Mutating an antibody Fv against a bacterial phosphohexomutase domain

The starting design is an antibody Fv with a heavy chain (HC) and a light chain (LC): VH: QVQLQQSGAELVKPGASVKISCKASGYTFTSIYINWVKQRPGKGLEWIGQINPEIGVTNYNGKFKGKATLTADKSSSTAYMQFSSLTSEDSAVYFCAREKFDFSYYFDYWGQGTTLTVSS VL: DIQMTQTTSSLSASLGDRVSISCRASQDIDNDVNWYQQKPDGTVKLLIHYAFVLHSGVPSRFSGSGFGTDYSLTITNLEQEDIATYFCQQTENLPYTFGAGTKLEIK

Its target is a bacterial alpha-D-phosphohexomutase C-terminal domain-containing protein: MTAKLGNPIYQRIDAPATPEQKDRLKKLSPDDVTATTLAGDAITAKLTKAPGNQAAIGGLKVTTAEGWFAARPSGTENVYKIYAESFKDEAHLQAIFTEAEAIVTSALG

Predicted starting complex, target first:
Amino acid sequence: MTAKLGNPIYQRIDAPATPEQKDRLKKLSPDDVTATTLAGDAITAKLTKAPGNQAAIGGLKVTTAEGWFAARPSGTENVYKIYAESFKDEAHLQAIFTEAEAIVTSALG
Amino acid sequence: QVQLQQSGAELVKPGASVKISCKASGYTFTSIYINWVKQRPGKGLEWIGQINPEIGVTNYNGKFKGKATLTADKSSSTAYMQFSSLTSEDSAVYFCAREKFDFSYYFDYWGQGTTLTVSS
Amino acid sequence: DIQMTQTTSSLSASLGDRVSISCRASQDIDNDVNWYQQKPDGTVKLLIHYAFVLHSGVPSRFSGSGFGTDYSLTITNLEQEDIATYFCQQTENLPYTFGAGTKLEIK
Repeated sequence: MTAKLGNPIYQRIDAPATPEQKDRLKKLSPDDVTATTLAGDAITAKLTKAPGNQAAIGGLKVTTAEGWFAARPSGTENVYKIYAESFKDEAHLQAIFTEAEAIVTSALG
Repeated sequence: QVQLQQSGAELVKPGASVKISCKASGYTFTSIYINWVKQRPGKGLEWIGQINPEIGVTNYNGKFKGKATLTADKSSSTAYMQFSSLTSEDSAVYFCAREKFDFSYYFDYWGQGTTLTVSS
Repeated sequence: DIQMTQTTSSLSASLGDRVSISCRASQDIDNDVNWYQQKPDGTVKLLIHYAFVLHSGVPSRFSGSGFGTDYSLTITNLEQEDIATYFCQQTENLPYTFGAGTKLEIK
């Protein structure tokens, strides 16, 4: 069961993940992501590093010219969090959330 | 250089409306949410809500729903917060802040604040 | 809503001191906590995000720590310019919420 889209009020949805899937999400490389588009736009970057000074957040960020998503495991629940933004409209944001879950599920194998 | 320049202090009567502006410069305005925060002495900081300036999507703190209205003008790179039905409880300093995401959300630049005084 | 509690409303310390400011969340916030400095003139600046990530341009004498519900901001080698009020903020869930602030004074 994929996570429900349509709660962009929080700029986040939660999707189910086992402890093993969360650990794998922390350790993804960009090469584990085979998708080339996101919500109709070409993917411009795939990032798995946290910011700066030794922060190892662990996760995946995927960008296009028109939006992005980022996924990281929840530390305490059997979910992972998907954050997203669209530079087009609300319908495009919903498409990003839907495809983000599919992309992450595929990358987790 | 990122800057958020807010409009000047406001003195208004109870029951009136006011519109506070937040002009952004030094970055691509439409790619980043603008947040609004209320500061009253003794009450600390309260998050009012946020707006995606590109598509106009808003999220409000339930305490301010119906009180505050957030809008953005892409052509002038300006976010606005309008209050209605003002009372003395609305007297405060109001900040706009730019939200960034790097696997978590944070406010990396803040406006200088706008003092609103509602006097009877 | 997630409540953020800073039990210490003010601290008095000497130049060169090490101080720590505590912030407790009403539930686990998964390190989604930020620290802000508000100078006496009212200006607000980000110090730390994601519990421990130092923001660009912030002196290394600032650091953050914590886990679960308990988080701290530490300032070492306290300087005059550190006179300010310090706020924690959670961004785990909407509405975002702040601690009440801890005012740091010298002497």

All structures here are computed models, and all binding outcomes are predictions rather than measurements. Numbering is sequential along each chain. Binder residues carry HC or LC, and unprefixed residues belong to the target.

The third HC loop lies across the target's strands. HC Phe101 rests on Trp68, Ala70 and Tyr83, while HC Phe103 nestles against Ile57, Gly59, Leu60 and their neighbors. Alongside, LC Asp30, LC Asp32 and LC Glu92 form salt bridges with a basic patch of Arg12, Arg72 and Lys81. HC Tyr33 meets Glu85, and HC Glu54 meets Phe87. Each round mutates the parent sequence, meaning the best design so far.

1. Q: Is LC Asp30Tyr likely to make the binder stickier? A: No, it is predicted to be far less sticky. The aspartate pairs with Lys81, touches Ser74 and hydrogen-bonds to the Gly75 backbone. The variant has no reliable pose, plausibly because a bulky, neutral ring cannot replace a small acid there. The parent sequence stays.

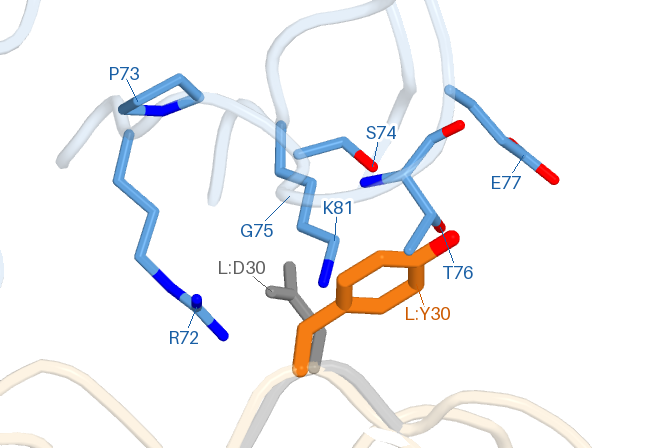
LC Asp30Tyr is overlaid on the parent pose, with the old side chain gray, the new one orange and target residues, including Ser74, Gly75 and Lys81, blue. Dashes in these pictures mark polar contacts in a single prediction; only those that persist from model to model count as bonds in the text.

2. Q: Is the HC Ser31Asp variant expected to bind less well than the parent sequence? A: Yes, weaker binding is predicted. Serine grazes Phe87, and aspartate also brushes Glu85, perhaps bringing like charges too close. Elsewhere, HC Phe103 stops packing against Arg72, although the LC gains contacts with Arg72 and Ala50. The mutation is dropped.

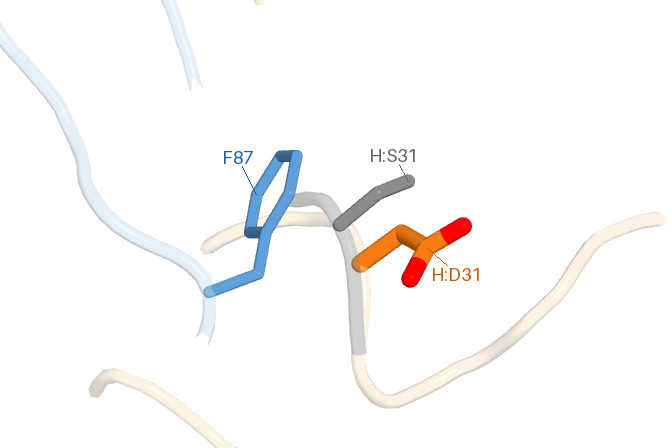
HC Ser31Asp is shown beside Phe87.

3. Q: Should I expect LC Tyr50Asp + LC Glu92Asp to boost binding? A: No, expect a steep decline. In the parent sequence, the tyrosine lies against Ile57 and Arg72, and the glutamate bridges Arg12 and Lys81. The variant cannot be placed with confidence. Losing the ring may be costly, but this round alone cannot separate the mutations. Neither is kept.

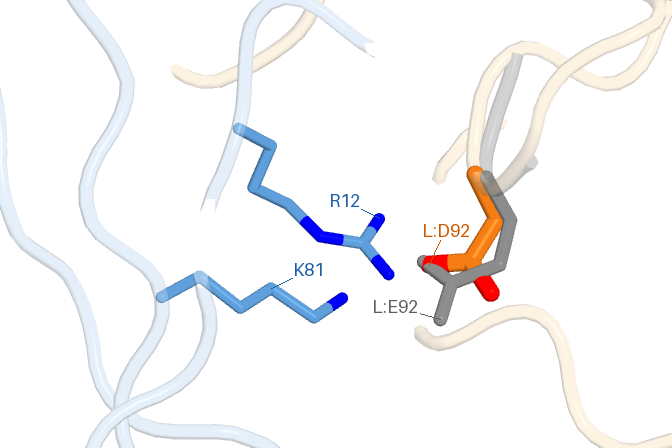
LC Glu92Asp is overlaid on the parent pose near Arg12 and Lys81.

4. Q: Is binding gained or reduced with HC Phe103Tyr + LC Glu92Lys? A: Greatly reduced, by prediction, and no dependable pose emerges. One mutation adds a hydroxyl to a closely surrounded ring, and the other puts a positive charge where an acid pairs with Arg12 and Lys81. Either could be responsible, and both are discarded.

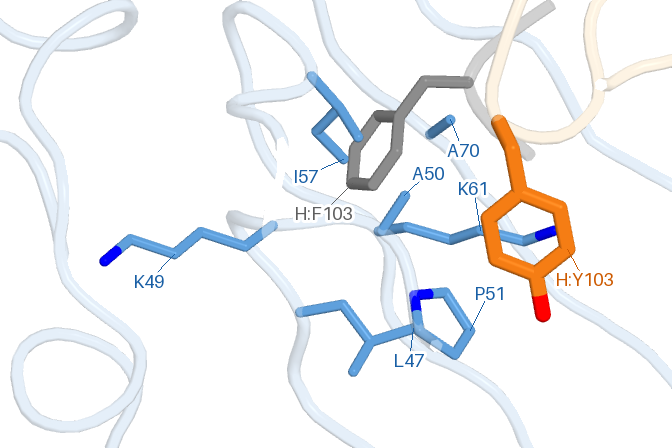
HC Phe103Tyr appears among Lys49, Ile57, Lys61 and Ala70.

5. Q: Is HC Tyr33Trp + LC Glu92Asp a gain, a loss or neutral for binding? A: About neutral, as modeled. Tryptophan still leans on Glu85 and adds a hydrogen bond to it, while the shorter acid keeps both salt bridges. That tolerance suggests LC Tyr50Asp is the main liability in round 3. The parent sequence is unchanged.

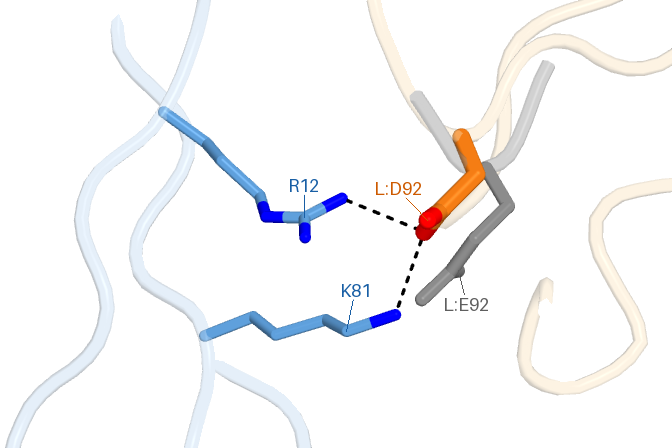
LC Glu92Asp is shown with Arg12 and Lys81.

6. Q: True or false: with HC Phe101Tyr, the binder is no longer predicted to bind as well as the parent sequence? A: True, predicted binding is much weaker. Phenylalanine sits against Trp68, Ala70 and Tyr83, whereas the variant finds no convincing placement. This largely nonpolar site probably lacks room or a partner for a hydroxyl. Phenylalanine stays.

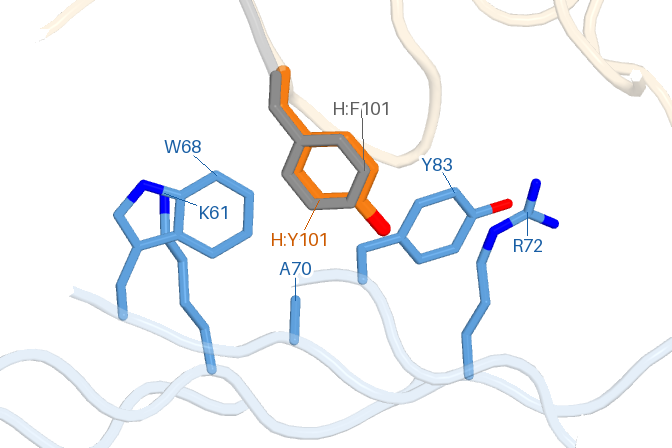
HC Phe101Tyr is overlaid on the parent pose near Trp68, Ala70 and Tyr83.

7. Q: Is HC Val57Ala + HC Asp102His likely to make the binder stickier? A: No, it is expected to be far less sticky. The valine has no consistent target contact, while the aspartate touches Pro51 and sits between the two interface phenylalanines. That makes histidine the likelier culprit, but paired mutations and an uncertain pose leave this unproven. Both are dropped.

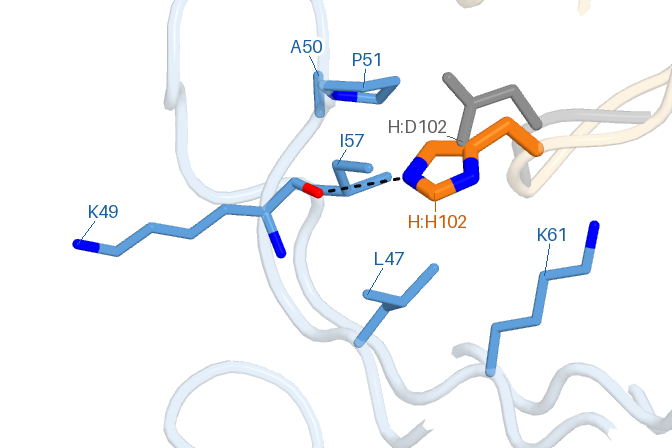
HC Asp102His appears with Lys49, Pro51 and Lys61.

8. Q: Is weaker binding expected from HC Asp102Pro? A: Yes, much weaker binding is predicted. The parent's contact with Pro51 gives way to a complex that cannot be modeled confidently. Proline removes a charge and restricts the backbone, which may distort the loop. It is not retained.

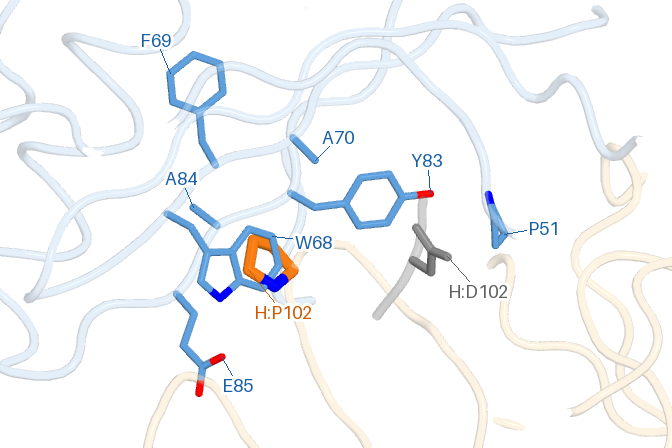
HC Asp102Pro is overlaid on the parent pose with Pro51, Trp68 and Tyr83.

9. Q: Should I expect HC Asp102Glu to boost binding? A: No, expect a decline. Glutamate still touches Pro51, but the pose shifts. HC Tyr33 loses its packing with Glu85 and HC Phe103 with Ala70, while the LC picks up contacts with Ala50, Ile57 and Arg72. Since charge is preserved, side-chain length appears to matter. Aspartate stays.

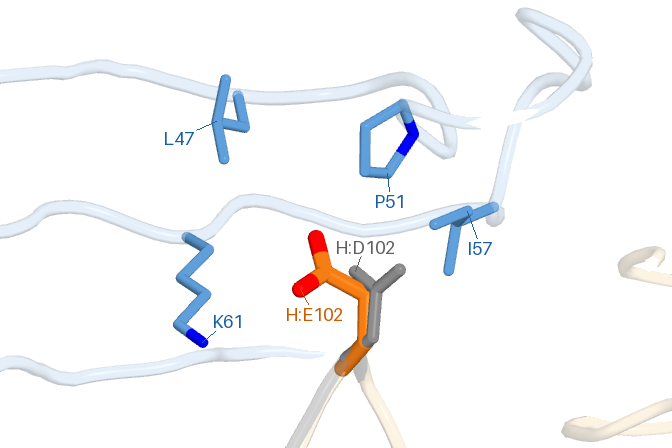
HC Asp102Glu is shown near Pro51, Ile57 and Lys61.

10. Q: Is binding gained or reduced with HC Glu54Arg + LC Tyr96Trp? A: Gained, by prediction. Arginine keeps the Phe87 contact and adds a hydrogen bond to the Ala65 backbone, while neither ring at LC position 96 steadily touches the target. Hydrogen bonds also appear from HC Tyr33 to Glu85 and from LC Asp30 to Arg72. A positive charge may suit the neighborhood of Glu66 and Glu85, though neither mutation is tested alone. Both enter the parent sequence.

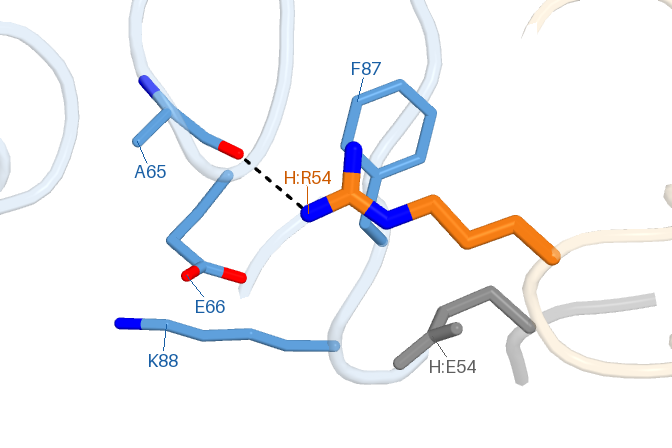
HC Glu54Arg appears with Ala65, Glu66 and Phe87.

11. Q: Is HC Tyr33Arg best labeled a gain, a loss or neutral? A: A predicted gain. Tyrosine's packing and hydrogen bond with Glu85 become a salt bridge. The charge pairing seems to outweigh the loss of a backbone hydrogen bond between LC Asp30 and Arg72 and of a contact between LC Val53 and Ala55. The mutation is carried forward.

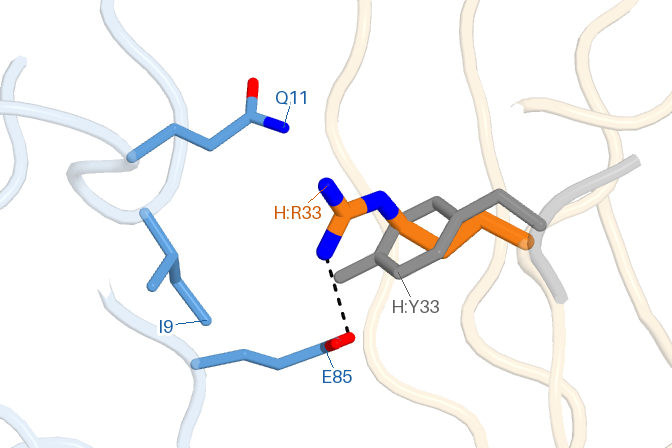
HC Tyr33Arg is shown with Ile9, Gln11 and Glu85.

12. Q: True or false: LC Asp30Ser + LC Glu92Asp is predicted to bind less well than the parent sequence? A: True, modeled binding is weaker. LC Asp30 now bridges Arg72 and Lys81 and hydrogen-bonds to Ser74 and Gly75, all of which serine merely skims. LC Asp92 keeps its salt bridge to Lys81 but loses the one to Arg12. Rounds 1 and 5 point toward serine as the larger cost, though both may contribute. Neither is kept.

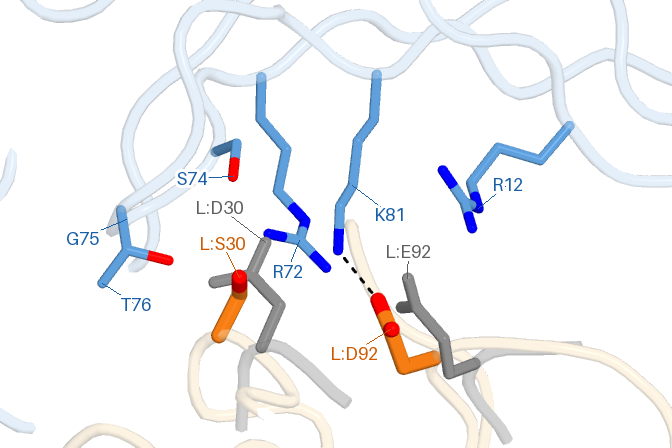
LC Asp30Ser + LC Glu92Asp appears with Arg12, Arg72, Ser74 and Lys81.

13. Q: Is HC Phe103Pro likely to make the binder stickier? A: No, it is predicted to be less sticky. Proline preserves the packing and backbone hydrogen bond with Arg72 but gives up Lys49, Ile57, Gly59, Leu60, Lys61 and Ala70. Its small ring presumably leaves that surface uncovered. Phenylalanine remains.

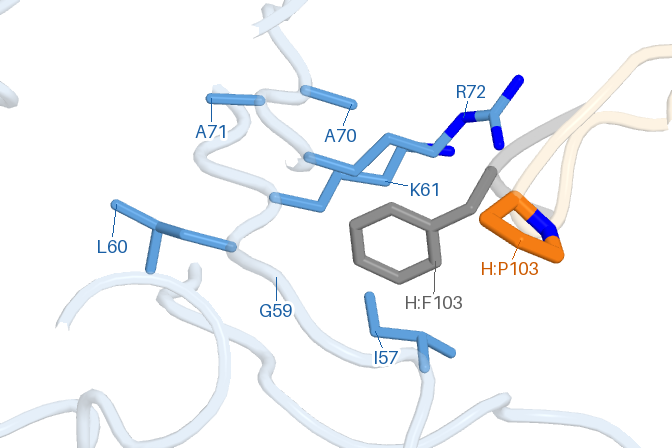
HC Phe103Pro is shown among Ile57, Leu60, Ala70 and Arg72.

14. Q: Would the HC Ile55Ser variant be expected to bind less well? A: No, comparable binding is predicted. Isoleucine rests on Phe87, whereas serine makes no lasting contact, and LC Val53 regains Ala55. The isoleucine contact appears dispensable, but without an improvement the parent sequence stands.

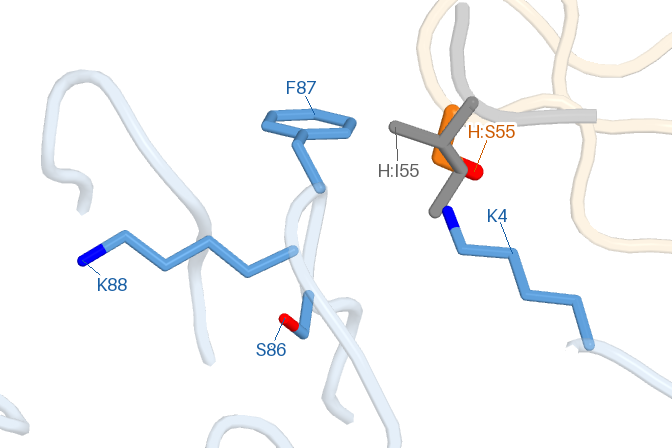
HC Ile55Ser appears near Ser86, Phe87 and Lys88.

15. Q: Should I expect LC Asp28Gly to boost binding? A: No, expect little change. Aspartate touches and hydrogen-bonds to Thr76 but also lies near the negatively charged Glu77. Glycine removes both attraction and repulsion, which may roughly cancel. The mutation is not adopted.

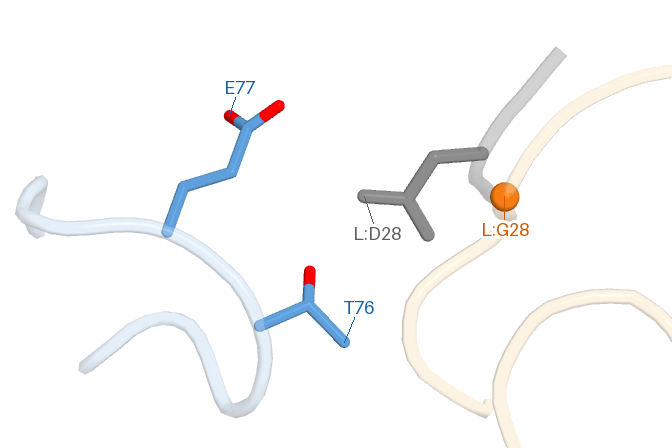
LC Asp28Gly is shown beside Thr76 and Glu77.

16. Q: Is binding gained or reduced with LC Asp30Leu? A: Sharply reduced, as computed. Leucine touches only Glu77, giving up aspartate's salt bridges to Arg72 and Lys81 and its hydrogen bonds to Ser74 and Gly75. LC Asp28 also stops packing against Thr76. A nonpolar side chain apparently cannot serve this polar site, so aspartate stays.

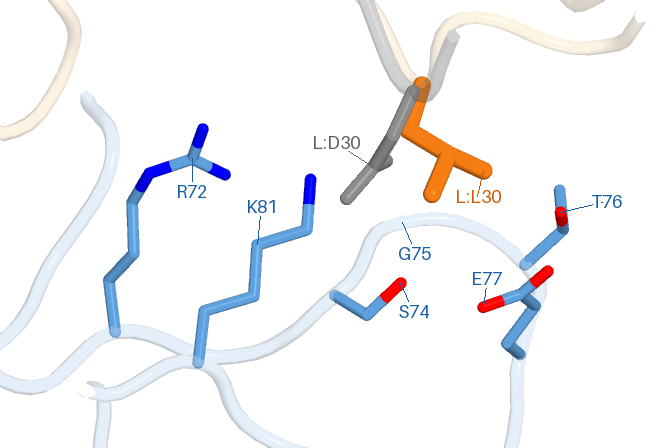
LC Asp30Leu appears with Arg72, Ser74, Glu77 and Lys81.

The best design carries HC Tyr33Arg + HC Glu54Arg + LC Tyr96Trp. It is predicted to bind far better than the start, with moderate confidence in its modeled interface. Its sequence is: VH: QVQLQQSGAELVKPGASVKISCKASGYTFTSIRINWVKQRPGKGLEWIGQINPRIGVTNYNGKFKGKATLTADKSSSTAYMQFSSLTSEDSAVYFCAREKFDFSYYFDYWGQGTTLTVSS VL: DIQMTQTTSSLSASLGDRVSISCRASQDIDNDVNWYQQKPDGTVKLLIHYAFVLHSGVPSRFSGSGFGTDYSLTITNLEQEDIATYFCQQTENLPWTFGAGTKLEIK

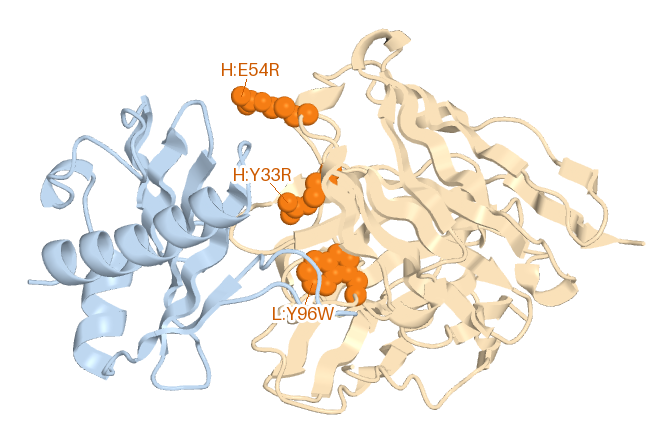
The whole final complex shows the target in pale blue and the binder in pale orange, with side chains that differ from the start as orange spheres.

For this target, the predictions favor an aromatic center flanked by complementary charges. At the center, they favor phenylalanine at HC positions 101 and 103, with aspartate between them, which pairs with Lys49 in the final model. The LC Tyr50 ring against Ile57 and Arg72 also looks worth keeping.

Facing Arg12, Arg72 and Lys81, they favor acids, most clearly LC Asp30, supported by the untested LC Asp32 and an acid at LC position 92. On the acidic flank, they favor arginine at HC position 33 for Glu85 and probably at HC position 54, which reaches Glu66 in the final model. HC position 55 and LC position 28 tolerate smaller residues.

The predictions argue against a hydroxyl on HC Phe101, proline at HC position 102 or 103, a longer acid at HC position 102, an acid at HC position 31, and uncharged replacements for LC Asp30.